User: A tryptophan, with its broad indole ring, sits on a helix of my target, the DNA-directed RNA polymerase sigma-70 factor from Cellvibrionaceae. What does the surface around it want from a 68-residue minibinder?

Target: MDNTVVDSLIRAAQEGDATAFNDLLVAHYDRIYACAFRFCGEVATAEDITQQVCIKLADSLEQFRFDSAFTTWLYRVVVNCAIDWQRKHDKHRLNSSDCHLGEGHAEEPSLIGGESHGEAVVTLMQLLTLMDSMGSGFKETVLLVFGEGFTHFEAAQILEVKETTVSWRIHEVRKRVKAMGVLSV

Starting binder: MSEYERAGDEFLEDYEGSDFSEYARLIIKKAFDGELSESEQEEFEKYKDEFDEEFYNAVVDYYKELKQ

The predicted pose of the binder on its target:
């Protein structure tokens, strides 16, 4: 879909055209869902995040000012909804398992270095666990760059950080993943 | 080569980015010596516009742990 057609849909939707808004959502639904699914790994959760994105777009599309790419603005909405979900999920998980986890997260036997891996391949679950342990910003950065194929510059615009921050976060994740592949010399 | 240059290089390990290494060195020197030369301060301010505080804090935290 060329930019002129997308811009026309956006402008019509901003003026209250419900058909234009629906067409805009239909055109982007699959990429919104795919991004949400990569963030959480679960169908029902990805559907919930996607629904929240649709609601948020309906509430805030009028604020889009065409001073950035629409995809930049859209993915900012998607990422923020996914982060909000993660924050609630982490709070729920920590509360429900506090008596067994003590001070560590040692219930996961598949943690870094705990499993034999003669291959250099890190599992998706190990990567998600690692990124969750690294602090805010890392998971969404990796998923935008490697999952969605954004450049470091584009991901920086979505995340509202400096491009150097994206590059540094990617470097840190690569370093940690290399450390997990202990025999990769 | 100063202690600060070596520490900045160690923080970055395999990363190829002279700006990252230079800024890390300046961060450590400023945070733990408190003084930069006039030219170093100009470079520091230039990098400060290109980097977020997250990187600054990560470098400082690394060096604090190294010195323990």
């Amino acid at each position: 879909m060329d930019n002129t057609v997308v811009d026309s849909l956006i402008r019509a939707a901003q003026e209250g055209d419900a058909t234009a808004f629906n067409d805009l959502l239909v055109a982007h639904y699959d990429r919104i869902y795919a991004c949400a699914f990569r963030f959480c790994g679960e169908v029902a959760t990805a559907e919930d995040i996607t629904q929240q994105v649709c609601i948020k777009l309906a509430d805030s599309l009028e604020q889009f000012r065409f001073d950035s790419a629409f995809t930049t603005w859209l993915y900012r909405v998607v990422v923020n909804c996914a982060i909000d979900w993660q924050r609630k999920h982490d709070k729920h998980r920590l509360n429900s398992s506090d008596c067994h986890l003590g001070e560590g997260h040692a219930e996961e036997p598949s943690l870094i270095g705990g499993e034999s891996h003669g291959e250099a391949v890190v599992t998706l679950m190990q990567l998600l666990t690692l990124m969750d342990s690294m602090g805010s910003g890392f998971k969404e950065t990796v998923l935008l760059v490697f999952g969605e194929g954004f450049t470091h510059f584009e991901a920086a615009q979505i995340l509202e950080v400096k491009e150097t921050t994206v590059s540094w976060r990617i470097h840190e994740v690569r370093k940690r993943v290399k450390a997990m592949g202990v025999l990769s010399v | 080569m100063s202690e600060y240059e070596r520490a900045g290089d160690e923080f970055l390990e395999d990363y190829e980015g002279s700006d990252f290494s230079e800024y890390a060195r300046l961060i450590i020197k400023k945070a733990f010596d408190g003084e930069l030369s006039e030219s170093e301060q100009e470079e520091f301010e230039k990098y400060k516009d290109e980097f977020d505080e997250e990187f600054y804090n990560a470098v400082v935290d690394y060096y604090k742990e190294l010195k323990q």

Advisor: All structures and outcomes here come from computational predictions, not from measurements. The starting binder has no reliable predicted placement on the target. Each step is compared with the baseline, the best design up to that point.

User: What does mutating the binder's glutamate 54 to glutamine do?

Advisor: Glu54, in helix 4, has no contacts that can be assigned yet. The variant scores about level with the start, which stays the baseline. Removing the charge leaves the binder's placement unresolved.

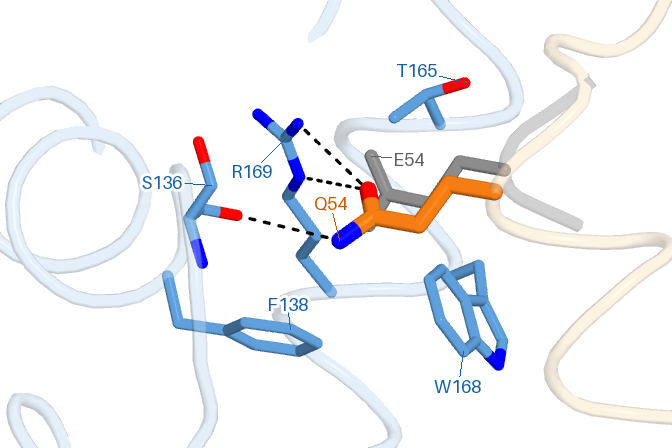
Glutamate 54 to glutamine, with the old side chain gray, the new one orange, and target Ser136, Phe138, Thr165, Trp168 and Arg169 blue. These views use one predicted model apiece and draw its polar contacts as dashes; the text goes by what most predictions agree on, which may be fewer bonds.

User: And phenylalanine 11 to tyrosine?

Advisor: Phe11, in helix 1, likewise has no dependable partners. This scores above the start and becomes the baseline. The binder now has a defined position, with Tyr11 hydrogen bonding to target Trp168 and Glu172. Tyrosine keeps the ring and adds a hydroxyl that can both donate and accept hydrogen bonds, which plausibly suits an indole NH beside a carboxylate.

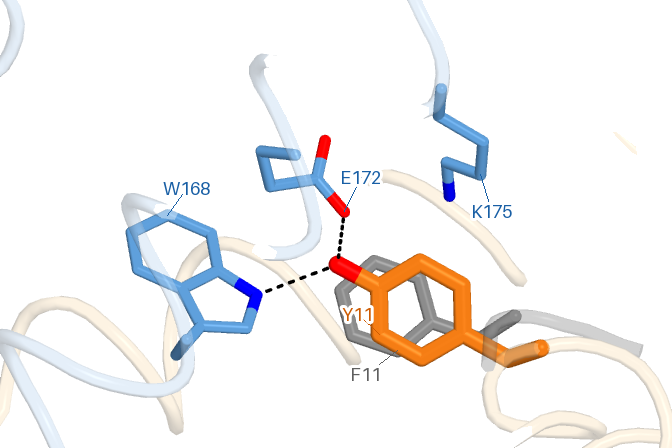
Phenylalanine 11 to tyrosine, with target Trp168, Glu172 and Lys175.

User: What about phenylalanine 51 to methionine?

Advisor: Phe51 lies in a binder loop and rests against target Thr164. Methionine scores far below the baseline, and the binder can no longer be placed reliably. Although still hydrophobic, a flexible chain probably cannot replace the ring's flat, rigid surface.

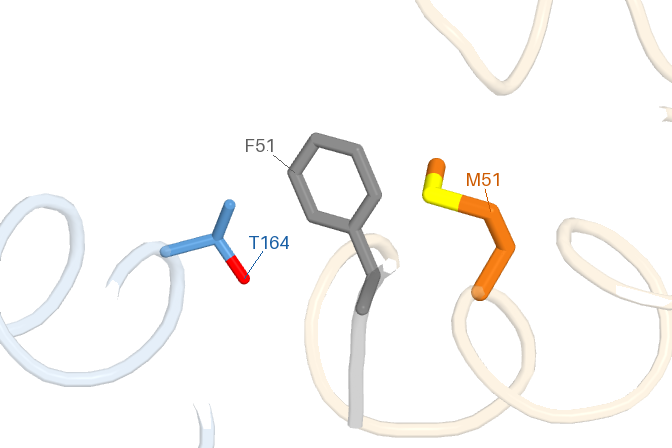
Phenylalanine 51 to methionine, overlaid on the baseline pose, with target Thr164.

User: How does lysine 48 to glutamate fare?

Advisor: Lys48, in helix 3, only grazes target Lys162. The mutation scores far below the baseline, with no trustworthy docking. So slight a contact does not explain the loss. One possibility is that another acid beside the binder's Asp49, Glu50 and Asp52 unsettles that stretch.

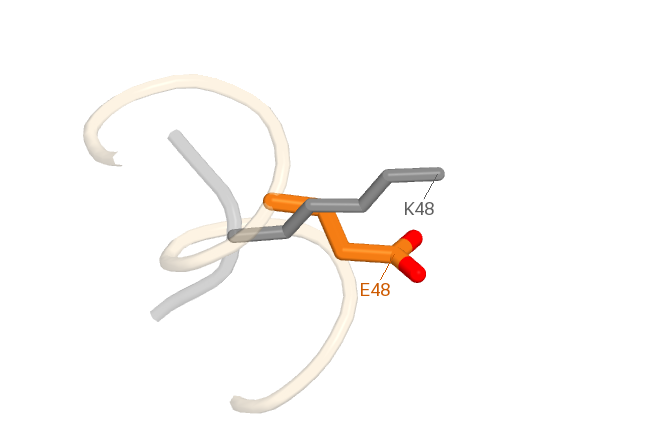
Lysine 48 to glutamate, overlaid on the baseline pose, with no target residue near enough to draw.

User: Suppose we change phenylalanine 51 to asparagine?

Advisor: This replaces the ring lying on target Thr164 with a small polar amide. It scores far below the baseline, and the placement becomes uncertain. Since neither methionine nor asparagine substitutes, the ring's size and shape seem to matter.

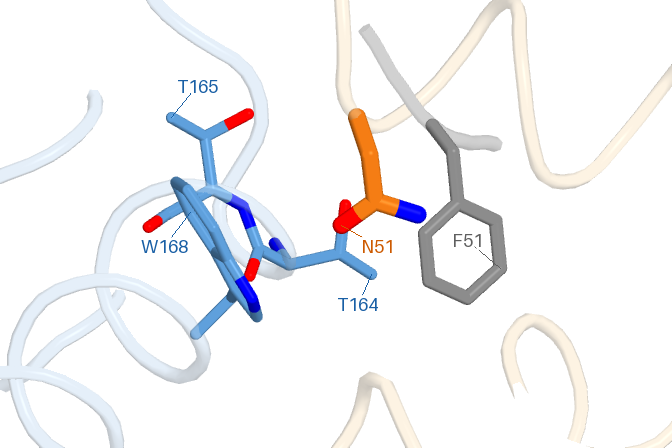
Phenylalanine 51 to asparagine, overlaid on the baseline pose, with target Thr164, Thr165 and Trp168.

User: What happens with tyrosine 15 to phenylalanine?

Advisor: Tyr15, in the loop after helix 1, leans on target His171. Phenylalanine scores above the baseline and is carried forward with Tyr11. It keeps the His171 contact and also meets target Ser167. Without a hydroxyl needing water or a partner, the ring may settle more closely. The same hydroxyl is thus favored at position 11 and disfavored at 15.

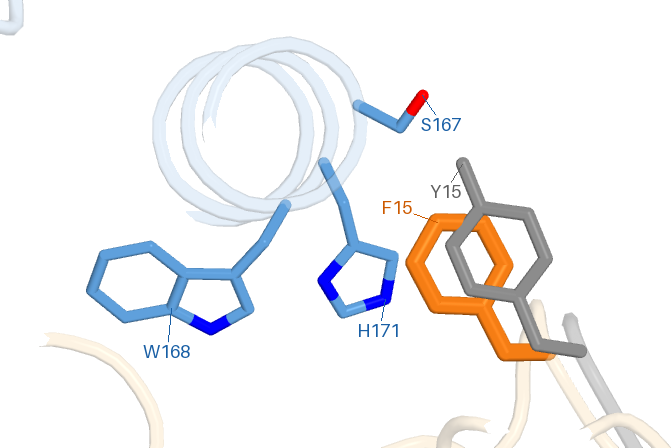
Tyrosine 15 to phenylalanine, with target Ser167, Trp168 and His171.

User: And glutamate 50 to aspartate?

Advisor: Glu50, in helix 3, hydrogen bonds through its backbone to target Thr164. The score is essentially unchanged, so Glu50 stays. Asp50 makes the same bond, which presumably depends little on the length of the acidic side chain.

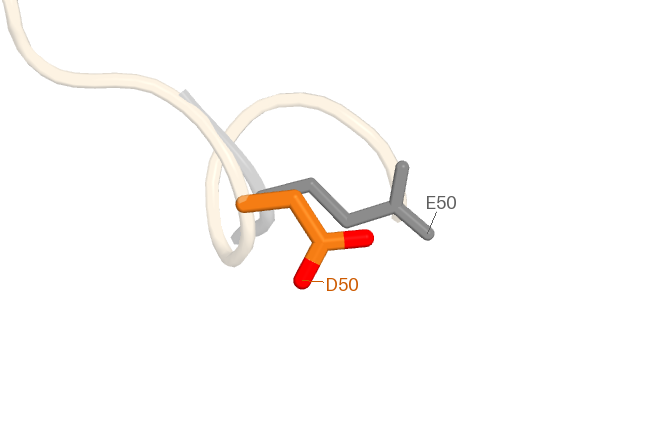
Glutamate 50 to aspartate, with no target residue near enough to draw.

User: What does phenylalanine 20 to histidine do?

Advisor: Phe20, in helix 2, sits against target Thr164. This step scores about even with the baseline and is not adopted. His20 still touches Thr164 and adds a hydrogen bond to that residue's backbone. The polar gain may just offset the loss of hydrophobic surface.

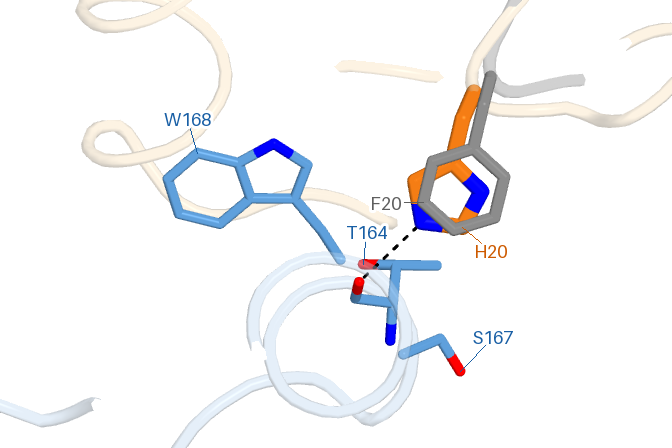
Phenylalanine 20 to histidine, with target Thr164, Ser167 and Trp168.

User: How about phenylalanine 20 to tyrosine together with glutamate 50 to proline?

Advisor: Both old residues meet target Thr164, Phe20 by packing and Glu50 through its backbone. The pair scores far below the baseline, leaving no credible arrangement of the complex. Proline lacks a backbone NH and could distort helix 3, while tyrosine could crowd the interface, but neither mutation is tested alone.

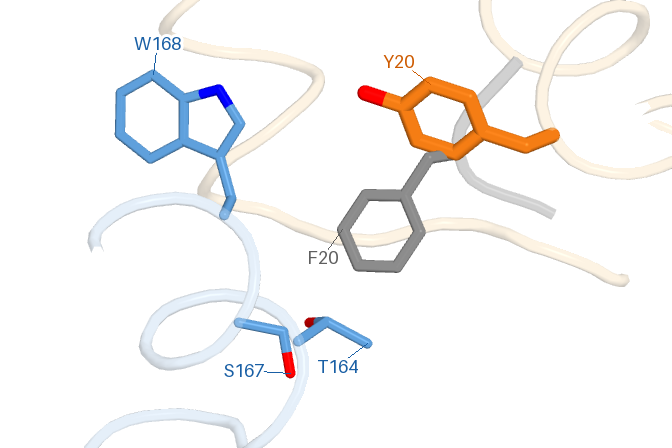
Phenylalanine 20 to tyrosine, overlaid on the baseline pose, with target Thr164, Ser167 and Trp168.

User: And phenylalanine 15 to glycine?

Advisor: Phe15 covers target Ser167 and His171. With glycine, the design scores far below the baseline and loses its defined position. Deleting the ring removes that packing and probably loosens the loop too.

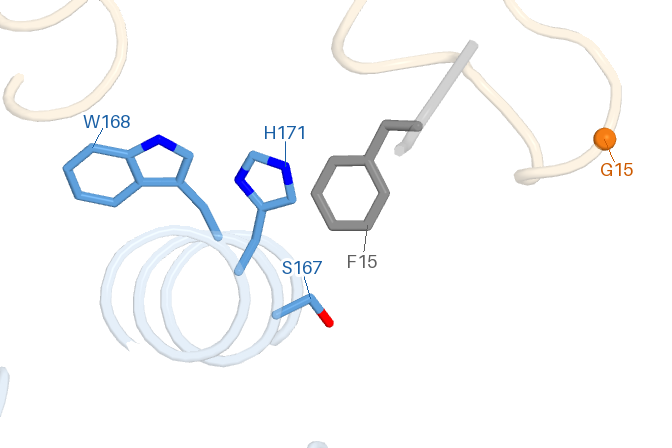
Phenylalanine 15 to glycine, overlaid on the baseline pose, with target Ser167, Trp168 and His171.

User: What comes of glycine 8 to alanine?

Advisor: Gly8, in helix 1, has no consistent contact with the target. Alanine scores above the baseline and joins Tyr11 and Phe15. It has no consistent contact either, so direct interactions do not explain the gain. Alanine favors helices more than glycine does and may steady the one carrying Tyr11.

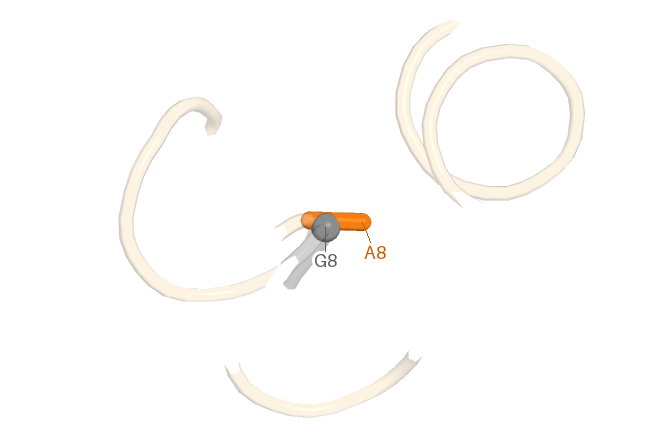
Glycine 8 to alanine, with no target residue near enough to draw.

User: What about glutamate 54 to isoleucine?

Advisor: In the current baseline, Glu54 lies against target Trp168 and forms a salt bridge with target Arg169. Isoleucine scores far below that design, and no reliable placement remains. Glutamate offers both methylene groups for the indole and a charge for the arginine. Isoleucine supplies only hydrocarbon, so the missing salt bridge is a likely cause. The earlier glutamine result says little here, because that comparison has no defined interface to lose.

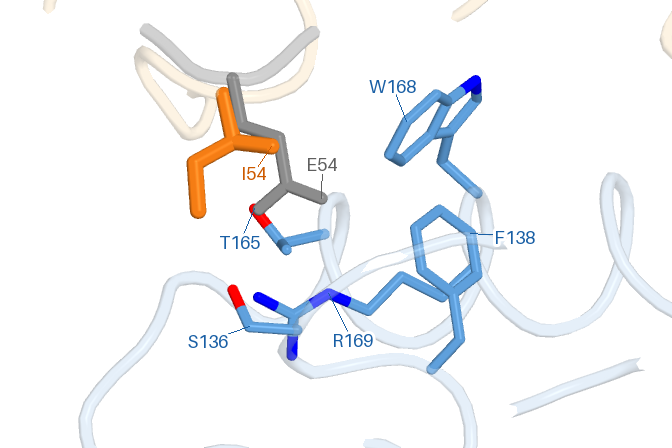
Glutamate 54 to isoleucine, overlaid on the baseline pose, with target Ser136, Phe138, Thr165, Trp168 and Arg169.

User: And leucine 12 to tryptophan with glutamate 54 to asparagine?

Advisor: Leu12, in helix 1, just brushes target His171, while Glu54 engages target Trp168 and Arg169. Together the mutations score far below the baseline, and the docking is unresolved. Short, neutral asparagine cannot form the salt bridge, and tryptophan may be too bulky at position 12. Either or both could be responsible.

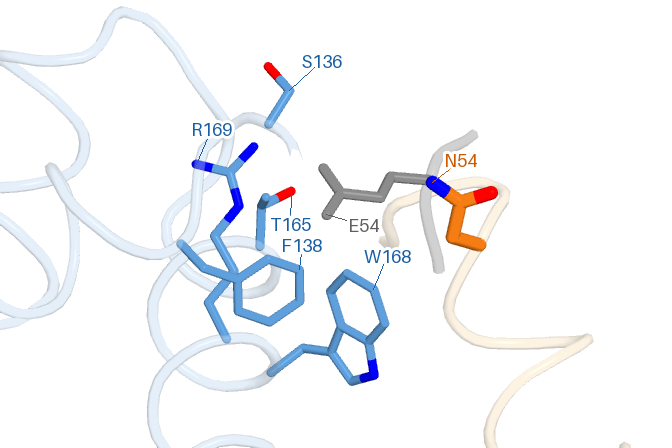
Glutamate 54 to asparagine, with target Ser136, Phe138, Thr165, Trp168 and Arg169.

User: How do tyrosine 11 to methionine and phenylalanine 20 to isoleucine fare together?

Advisor: At this point Tyr11 hydrogen bonds to target Trp168 and, through its backbone, to target Lys175. Phe20 rests on target Thr164 and Trp168. The variant scores far below the baseline. Met11 keeps only the backbone bond and Ile20 makes no lasting contact, although the backbone of binder Glu13 gains a bond to target His171. Losing both rings' interactions with Trp168 plausibly hurts, but their shares cannot be separated.

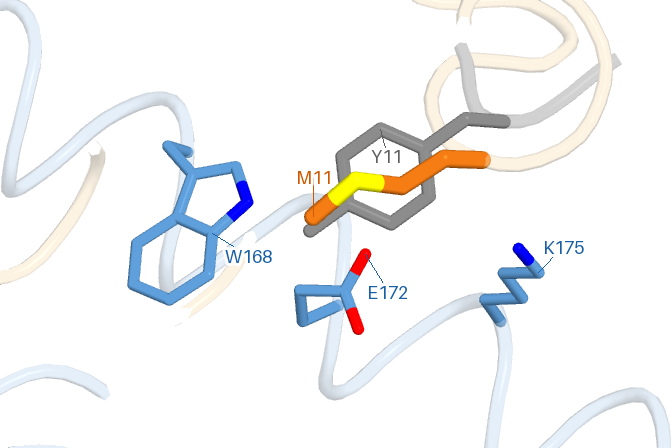
Tyrosine 11 to methionine, with target Trp168, Glu172 and Lys175.

User: What about aspartate 14 to glycine with phenylalanine 20 to histidine?

Advisor: Asp14, in a loop, has no regular partner on the target, and Phe20 touches target Thr164 and Trp168. This combination scores above the baseline, and both mutations are kept. Gly14 lightly contacts target His171, while His20 sits against Thr164 and hydrogen bonds to its backbone. Glycine may let the loop bend more comfortably beside Phe15. Histidine's earlier neutral result hints at a role for Gly14, but that comparison lacks Ala8, so the credit stays with the pair.

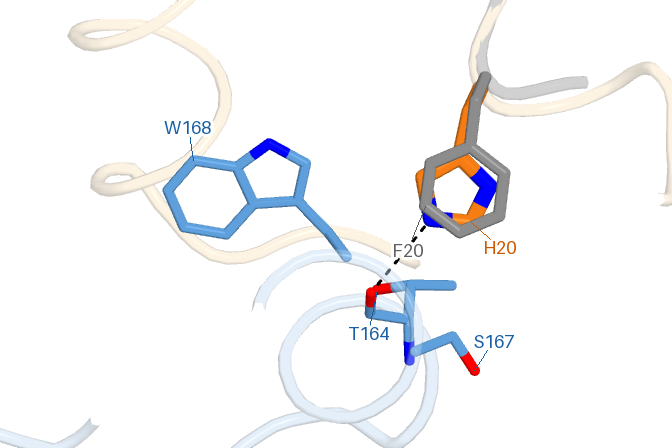
Phenylalanine 20 to histidine, with target Thr164, Ser167 and Trp168.

User: And glutamate 13 to tyrosine?

Advisor: Glu13, in the same loop, has only a glancing contact with target His171. Tyrosine scores below the baseline and is dropped. Its backbone hydrogen bonds to His171, and binder His20 gains packing against target Trp168. These additions do not explain the decline, and they show that more contacts need not mean a better design.

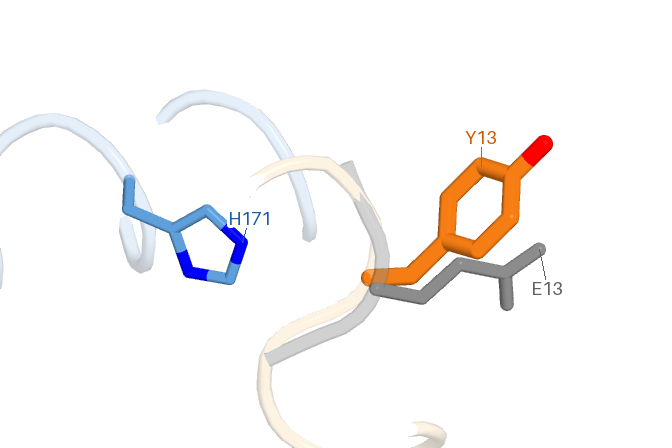
Glutamate 13 to tyrosine, with target His171.

User: What happens with aspartate 49 to proline and phenylalanine 55 to leucine?

Advisor: Asp49, in helix 3, bonds through its backbone to target Lys162, and Phe55, in helix 4, presses on target Trp168. The result scores far below the baseline, without a dependable placement. Proline may disturb the backbone geometry, and leucine gives up aromatic packing against the indole. This step cannot tell those effects apart.

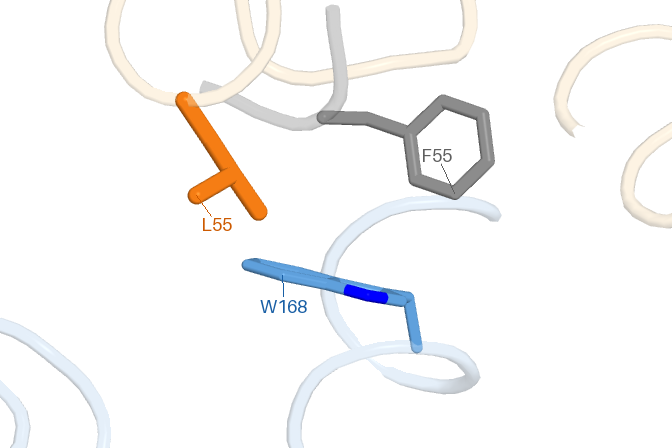
Phenylalanine 55 to leucine, overlaid on the baseline pose, with target Trp168.

User: Which design comes out best overall?

Advisor: The one carrying Ala8, Tyr11, Gly14, Phe15 and His20. It scores far above the start, and its interface is predicted with confidence.

Its sequence: MSEYERAADEYLEGFEGSDHSEYARLIIKKAFDGELSESEQEEFEKYKDEFDEEFYNAVVDYYKELKQ

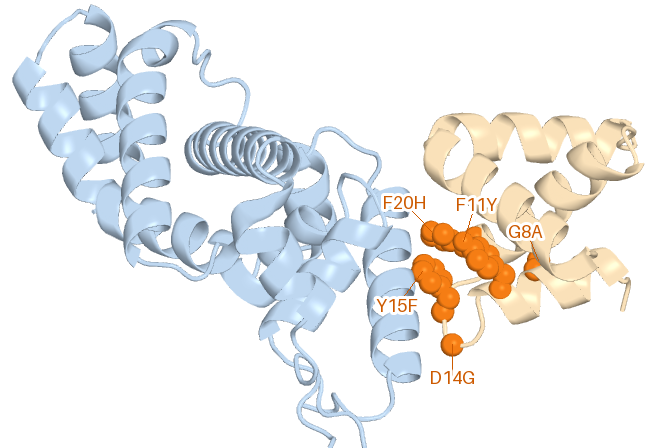
The whole final complex, with the target pale blue, the binder pale orange, and side chains that differ from the start as orange spheres.

User: So what does this target want from a binder?

Advisor: The predictions favor surrounding target Trp168. Binder Tyr11 hydrogen bonds to it, while also lying against target Glu172 and making a backbone bond to target Lys175. From helix 4, Glu54, aromatic Phe55 and small Ala58 pack around the tryptophan, with the acid pairing with target Arg169.

Nearby, they favor a ring without a hydroxyl at binder position 15, against target Ser167 and His171. Target Thr164 is best met by phenylalanine at 51 and a compact ring at 20, histidine in the best design. The backbones of binder Asp49 and Glu50 bond to target Lys162 and Thr164 respectively, and polar Asp52 bonds to target Thr165 and the Lys162 backbone. Asp52 and Ala58 are never varied, so their roles rest on modelled contacts alone. Alanine at 8, and glycine at 14 alongside His20, may help by shaping the binder.

The predictions argue against removing the rings at 15 or 51, reversing the charge at 48, trading the acid at 54 for isoleucine, or placing tyrosine at 13. On the less direct evidence of paired mutations, they also disfavor proline at 49 or 50, tryptophan at 12, asparagine at 54, and nonaromatic side chains at 11, 20 or 55.